Substitutions in a minibinder against a cyanobacterial peptidoglycan binding-like protein

The target was a peptidoglycan binding-like domain-containing protein from Cyanophyceae, possibly a single domain of a larger chain. Its site combined a helix, the exposed edge of a neighboring strand and the loop between them.

Target sequence: MARIHIGFKSKDEATNLHQELWGNQNVLKSSITTKKPKTGEYLVSIETSSNEIEKKIRNSGGRIISDEEYEALTAYSIGDLDDGWITDIQQNLASKGYYLPIYPSGIFDEETKYAVMAFQRDHNLKVDGIVNETVMNQIREAGNRP

Starting 64-residue binder: SDKEIKELQKLAKSKGISNKEVFEKFIDITDDGEPQEFSYDNKKKTYEIKSKKLLLRLKRKVLQ

Backbone model:
Amino acid sequence: MARIHIGFKSKDEATNLHQELWGNQNVLKSSITTKKPKTGEYLVSIETSSNEIEKKIRNSGGRIISDEEYEALTAYSIGDLDDGWITDIQQNLASKGYYLPIYPSGIFDEETKYAVMAFQRDHNLKVDGIVNETVMNQIREAGNRP
Amino acid sequence: SDKEIKELQKLAKSKGISNKEVFEKFIDITDDGEPQEFSYDNKKKTYEIKSKKLLLRLKRKVLQ
Repeated sequence: MARIHIGFKSKDEATNLHQELWGNQNVLKSSITTKKPKTGEYLVSIETSSNEIEKKIRNSGGRIISDEEYEALTAYSIGDLDDGWITDIQQNLASKGYYLPIYPSGIFDEETKYAVMAFQRDHNLKVDGIVNETVMNQIREAGNRP
Repeated sequence: SDKEIKELQKLAKSKGISNKEVFEKFIDITDDGEPQEFSYDNKKKTYEIKSKKLLLRLKRKVLQ
């Protein structure tokens, strides 16, 4: 089983790849993101055990992205404007006692950074104010703030 | 959540709207500058939408 990440500067190219793989029995999962500001790319992630599908992805014209770069590009930190995801982070942290404002702002602001850093400290994570996939999963599964 | 996604899928099925049509509606209702992530599990034949705001918008679109 391989998980391959690929970026396209064109929304249509990313959408077309995702749609071409829709319903393919050799593709376990596929996902598509909005344009990431750091690279200007739309990210597609494919889980497959098929060498044929891997070749198709590598020949699609997009930029193959390592697991490490994908994690960095999909992480959230201060200044990020991904409103739907930032609100979810803030609501989860609020339910655990880390995010203090009454309403989620939808912006990764200083209050959000402080809440993330407090969470990271309490859970022996790197205290950097960055919410990657690992941090997000722990935020969702954690108990209330001590 | 799994519950909210199952409710949307059940609603779409009752309206004769396929999972692929739900994806197309998702793409149509989001601007390039707004966060969106759509994941499709081909084995389970289910999708995930990680933005609660967009999930609610999509649910309304399916209802009309």

All structures here were computed, and every outcome is a prediction drawn from a modeled interface, with nothing measured.

At the start, the binder's first strand paired with the target's strand, forming backbone hydrogen bonds from Phe38 to target Ile32 and from Tyr40 to target Ser30. Both rings, along with Lys20 and Phe23 of the binder's second helix, lay against target Trp22. Each step modified the working design, the best one up to that point.

Step 1, Gln36→Leu, left predicted affinity about unchanged. The loop glutamine had touched target Thr34 and bonded to its backbone, whereas leucine rested against target Lys11, Ile32 and Tyr42. Binder Glu37 gained a salt bridge to target Lys36, but binder Asp32 lost its hydrogen bond to target Tyr42. Gains and losses apparently canceled, and the starting design stayed.

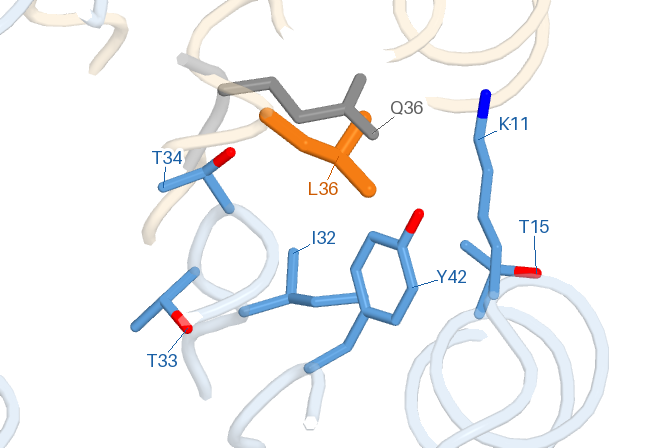
Gln36→Leu near target Lys11, Ile32, Thr34 and Tyr42, with the old side chain gray, the new one orange and target residues blue. Throughout, dashed lines are the polar contacts of just the one model drawn; the text goes by what most predictions agree on, which may be fewer bonds.

Step 2 combined Lys20→Arg, Asp32→Glu, Tyr40→Pro and Lys43→Arg, and predicted affinity fell sharply. No reliable bound arrangement emerged. Proline is a plausible cause, since it lacks both the backbone NH for pairing with target Ser30 and an aromatic ring for target Trp22, but it was not tested alone.

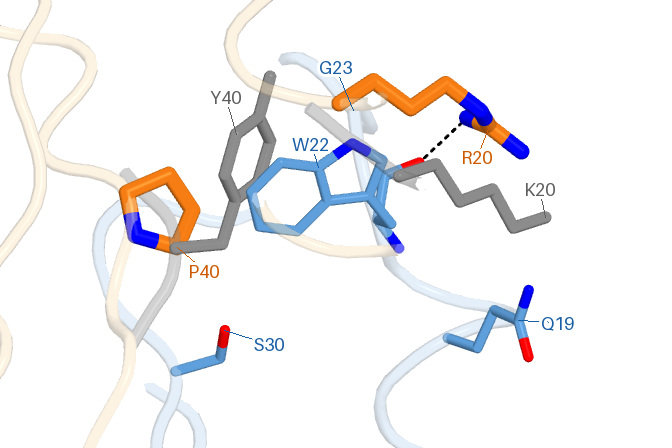
Tyr40→Pro and Lys20→Arg with target Gln19, Trp22, Gly23 and Ser30.

In step 3, Lys20→Thr, Phe38→Tyr, Ser39→Gln and Lys50→Leu were together predicted to be very harmful. The binder could not be placed with confidence. Binder positions 20 and 38 had both met target Trp22, and 39 had met target Ser31, so several contacts were at risk at once.

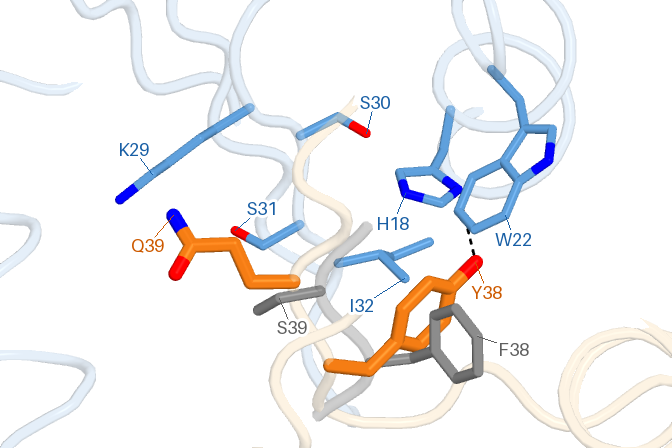
Phe38→Tyr and Ser39→Gln with target His18, Trp22, Ser31 and Ile32.

With Phe23→Arg, Glu24→Ile and Ser39→Gln in step 4, predicted affinity was much lower. The modeled complex was again uncertain. Phe23 had covered target Thr15, His18, Gln19 and Trp22, where burying a charge could be costly, though the other substitutions may have contributed.

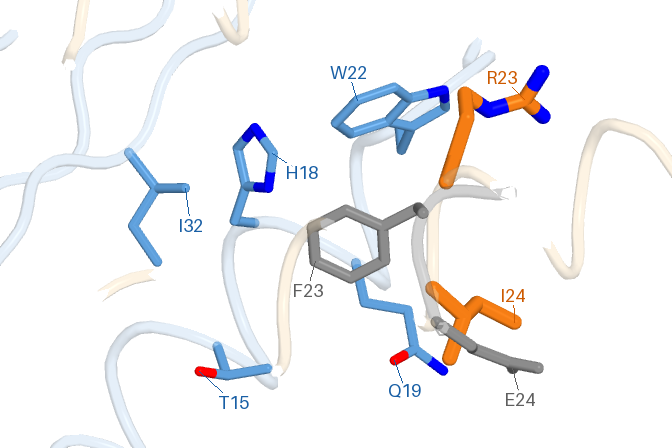
Phe23→Arg and Glu24→Ile with target Thr15, His18, Gln19 and Trp22.

Step 5 made Phe38→Leu alone, and predicted affinity fell. The variant had no dependable placement. Leucine kept the hydrophobic character, which suggests that target Trp22 favored the size or flat face of the phenyl ring.

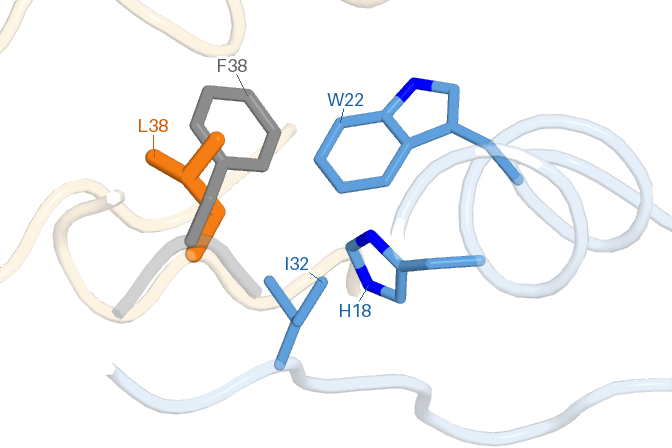
Phe38→Leu with target His18, Trp22 and Ile32.

Tyr40→Arg, in step 6, was predicted to be severely harmful. How this variant would sit remained unresolved. Arginine can still form strand hydrogen bonds, so losing the ring against target Trp22, or adding a charge there, probably mattered.

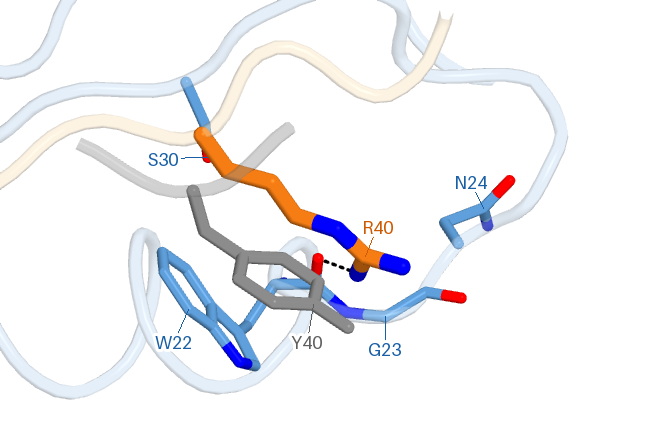
Tyr40→Arg with target Trp22, Gly23, Asn24 and Ser30.

Predicted affinity under Glu24→Asp, step 7, was lower. The glutamate had only grazed target Gln19, and the variant gave no trustworthy complex, so contacts did not explain the result. Aspartate's weaker preference for helices is one possibility.

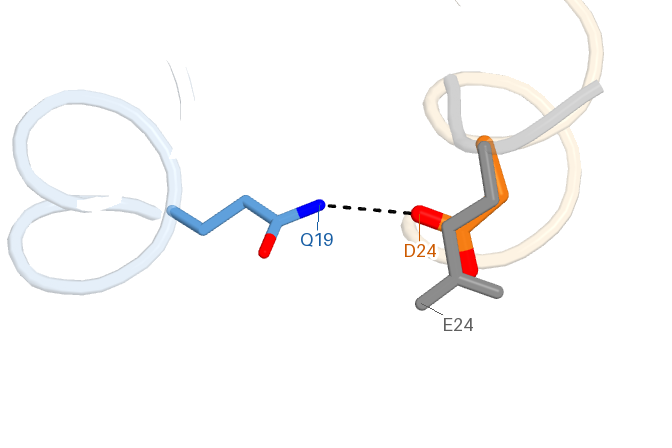
Glu24→Asp beside target Gln19.

Step 8, Lys43→Phe, lowered predicted affinity greatly. The loop lysine had leaned on target Leu28, but the phenylalanine variant could not be positioned reliably. A hydrophobic neighbor was evidently not enough to favor a ring, for reasons that stayed unclear.

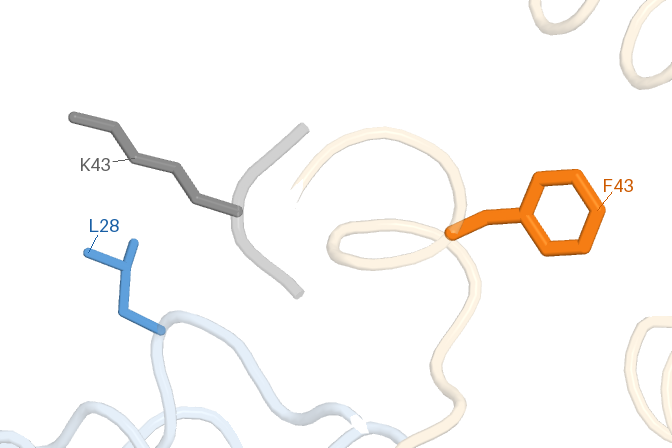
Lys43→Phe, laid onto the earlier design's pose, beside target Leu28.

Step 9 introduced Ser39→Thr, and predicted affinity rose. Threonine kept serine's contact with target Ser31 and added a hydrogen bond to it. Its branched side chain also favors strands and may have steadied the pairing. This became the working design.

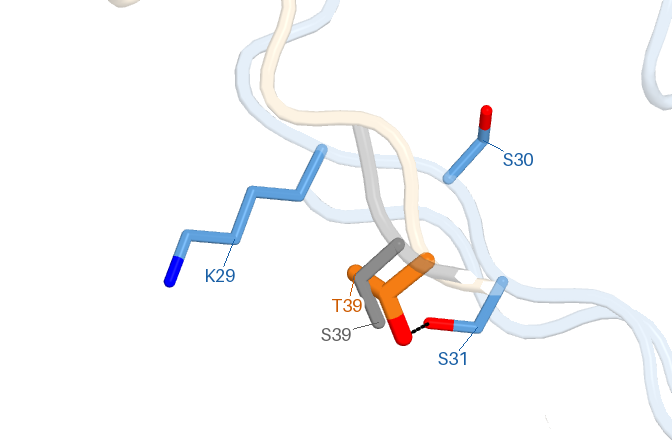
Ser39→Thr with target Lys29, Ser30 and Ser31.

Ile27→Trp, in step 10, was predicted to be helpful. From the second helix, isoleucine had touched target Thr15 and bonded through its backbone to target Lys11. Tryptophan spread across target Lys11, Thr15, Ile32, Thr33, Thr34 and Tyr42 and hydrogen-bonded to Thr15. The large ring seemed to fill space between the target's helix and strand, outweighing contacts lost by binder Phe23 and Gln36. It was carried forward.

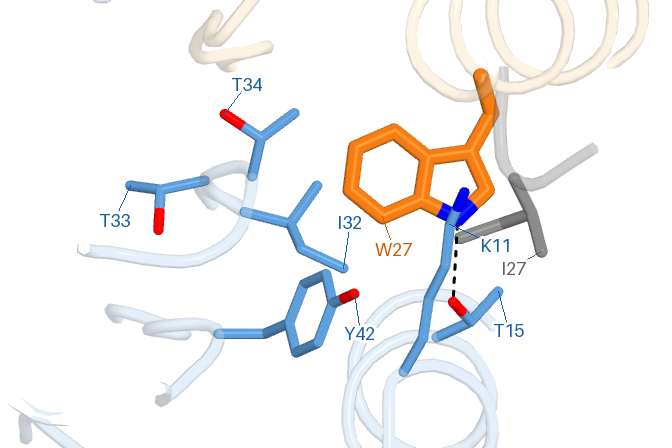
Ile27→Trp with target Lys11, Thr15, Ile32, Thr33, Thr34 and Tyr42.

After Asn19→Tyr in step 11, predicted affinity dropped steeply. Asparagine, on the same helix, had scarcely reached target Trp22, while tyrosine lay against it. Binder Asn42 traded a hydrogen bond to the backbone of target Gly23 for one to Asn24. These changes did not account for so large a loss, and the tyrosine was discarded.

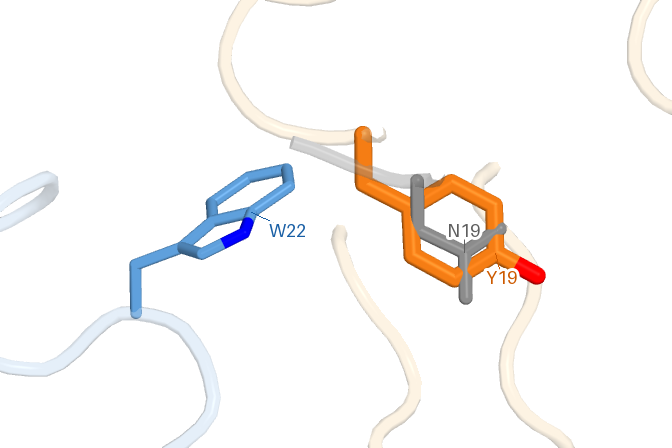
Asn19→Tyr beside target Trp22.

Step 12 brought Asp31→Thr, Glu37→Arg, Phe38→Leu and Ser51→Phe, with far lower predicted affinity. No convincing complex was obtained. Leu38 had already been unfavorable alone and probably contributed. The effect of replacing Glu37, which had touched target Ser31 and Thr33, could not be separated.

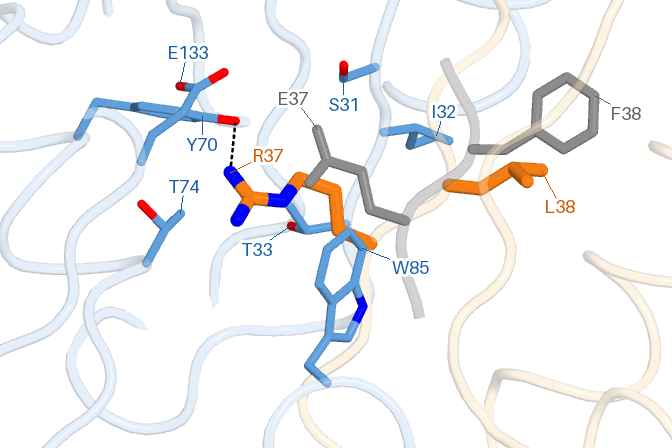
Glu37→Arg and Phe38→Leu with target Ser31, Ile32, Thr33, Trp85 and Glu133.

In step 13, Gln36→Gly, Glu37→Gln and Glu48→Asp raised predicted affinity substantially. Gly36 preserved the backbone bonding to target Thr34. Gln37 kept the contact with target Thr33, reached Trp85 in place of Ser31, and removed a negative charge near target Glu133. On the second strand, Asp48 formed a salt bridge with target Arg140, where glutamate had made no lasting contact. Binder Thr30 also gained a hydrogen bond to target Lys11, while Thr39 lost its bond to target Ser31. Better charge matching may explain the gain, but no substitution was isolated. All three entered the working design.

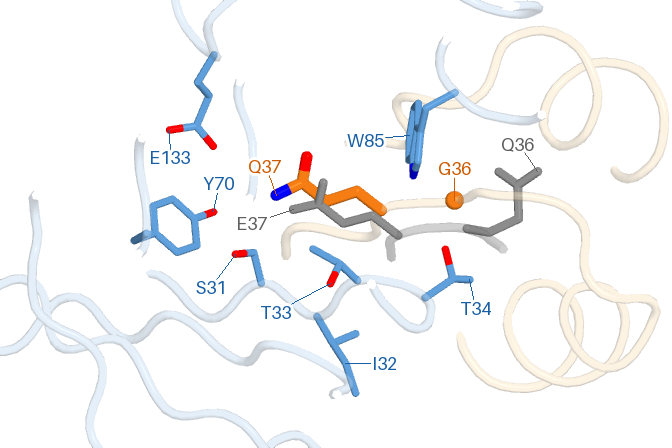
Glu37→Gln and Gln36→Gly with target Thr33, Thr34, Trp85 and Glu133.

Step 14, comprising Pro35→Asn, Gly36→Ile and Thr39→His, sent predicted affinity far down. Proline had rested on target Gly84 and Trp85, whereas asparagine hydrogen-bonded to target Lys36. Ile36 still bonded to target Thr34, and His39 still touched target Ser31. However, binder Trp27, Thr30 and Asp31 all lost polar links to target Lys11, suggesting that a reshaped loop disturbed the adjoining helix.

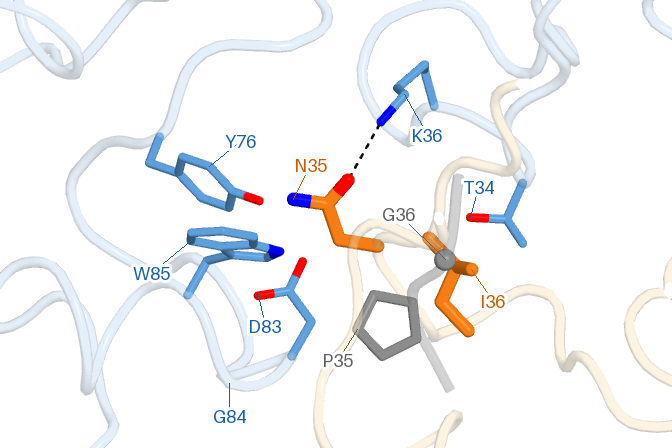
Gly36→Ile and Pro35→Asn with target Thr34, Lys36, Gly84 and Trp85.

Predicted affinity with Ser1→Met, Asn19→Asp, Ile29→Leu and Lys53→Thr, step 15, was higher. Met1 and Leu29 made no steady target contact, Asp19 only brushed target Trp22, and position 53 shifted its faint contact from target Asp88 to Gln91. Elsewhere, binder Gln37 gained a hydrogen bond to target Thr33, and Thr39 reached target Lys29. The benefit may therefore have been indirect. All four were kept.

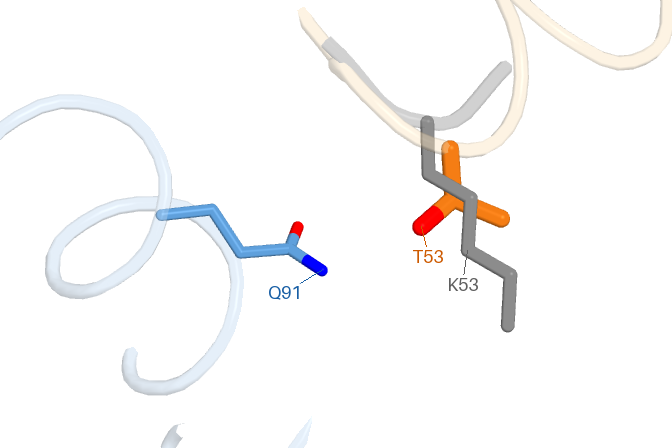
Lys53→Thr beside target Gln91.

Lys50→Ala, in step 16, was predicted to be harmless but no help. The second-strand lysine had touched target Trp85 and Arg140 and hydrogen-bonded to Asn137, while holding its positive charge close to the arginine's. Alanine kept only the Arg140 contact. Relief of repulsion may have offset the losses, and the working design retained lysine.

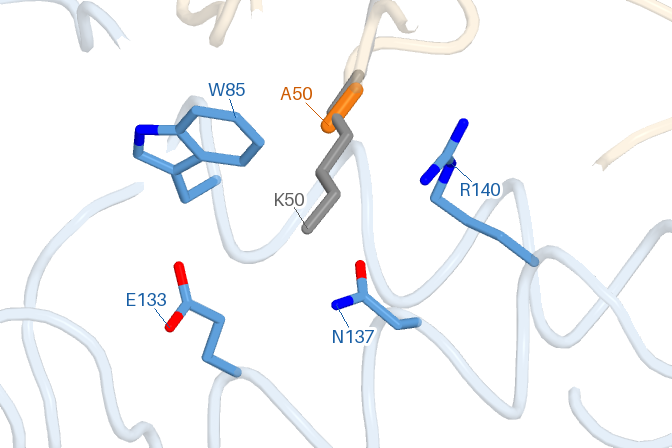
Lys50→Ala with target Trp85, Glu133, Asn137 and Arg140.

Step 17 joined Trp27→Ile, Gly36→Phe, Gln37→Glu and Thr39→Ser, and predicted affinity fell heavily. Ile27 touched only target Thr15, Glu37 lost target Trp85 and put its charge near target Glu133, and Ser39 lost the hydrogen bond to target Ser31. Phe36 added contacts with target Ile32 and Thr33, apparently too little to compensate. The result agreed with the earlier single-substitution gains at positions 27 and 39.

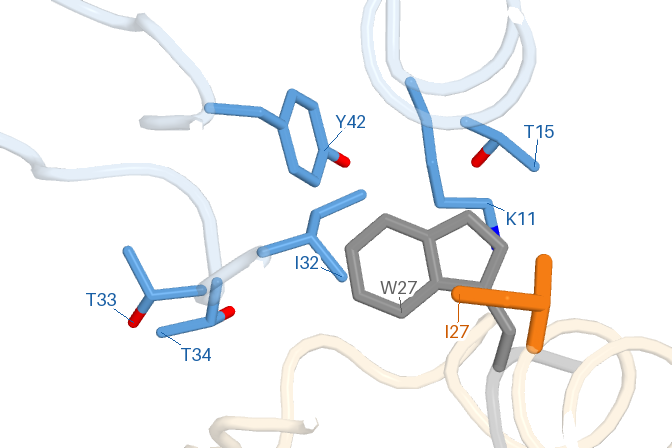
Trp27→Ile with target Lys11, Thr15, Ile32, Thr33, Thr34 and Tyr42.

With Asn42→Tyr in step 18, predicted affinity held roughly level. The loop asparagine had hydrogen-bonded to the backbone of target Leu21, Gly23, Asn24 and Val27. Tyrosine gave up those bonds, added contacts with target Trp22, Leu28 and Lys29, and hydrogen-bonded to Ser30, while keeping the backbone pairing with Leu28. The exchange seemed about even, and asparagine stayed.

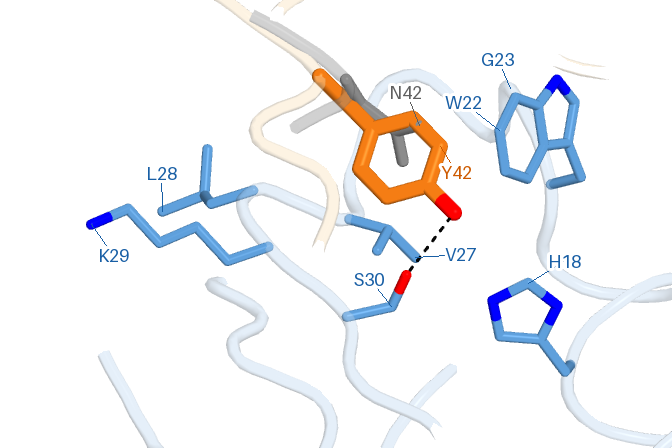
Asn42→Tyr with target Trp22, Gly23, Val27, Leu28, Lys29 and Ser30.

The best design overall came from step 15 and carried Ser1→Met, Asn19→Asp, Ile27→Trp, Ile29→Leu, Gln36→Gly, Glu37→Gln, Ser39→Thr, Glu48→Asp and Lys53→Thr. Its interface was modeled confidently, and its predicted affinity was far higher than at the start.

Final sequence: MDKEIKELQKLAKSKGISDKEVFEKFWDLTDDGEPGQFTYDNKKKTYDIKSKTLLLRLKRKVLQ

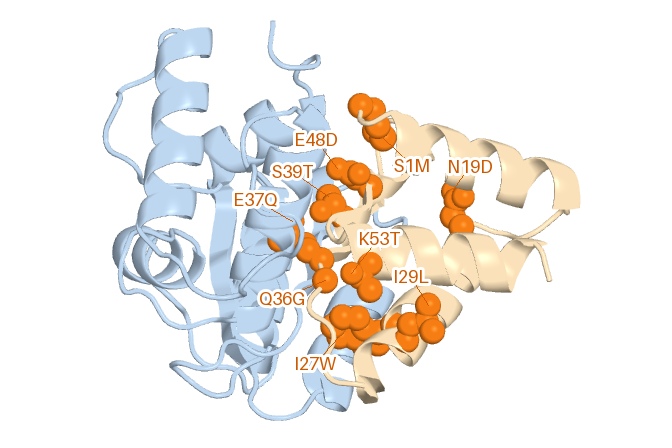
The whole final complex, with the target pale blue, the binder pale orange and side chains that differ from the start as orange spheres.

For this target, the predictions favored a binder strand paired with target Ser30, Ile32 and Thr34, with aromatic Phe38 and Tyr40, supported by Phe23, against target Trp22. They favored tryptophan at binder position 27, between the target's helix and strand, and threonine at 39, facing target Ser31. With evidence only from grouped substitutions, they also favored the binder's Pro35 and Gly36 loop, neutral Gln37 near target Glu133, and acidic Asp48 opposite target Arg140. Binder positions 42 and 50 tolerated tyrosine and alanine, respectively, without gain. The predictions argued against Leu38, Arg40 and Asp24, and against adding rings at binder positions 19 or 43 merely because a hydrophobic target residue lay nearby.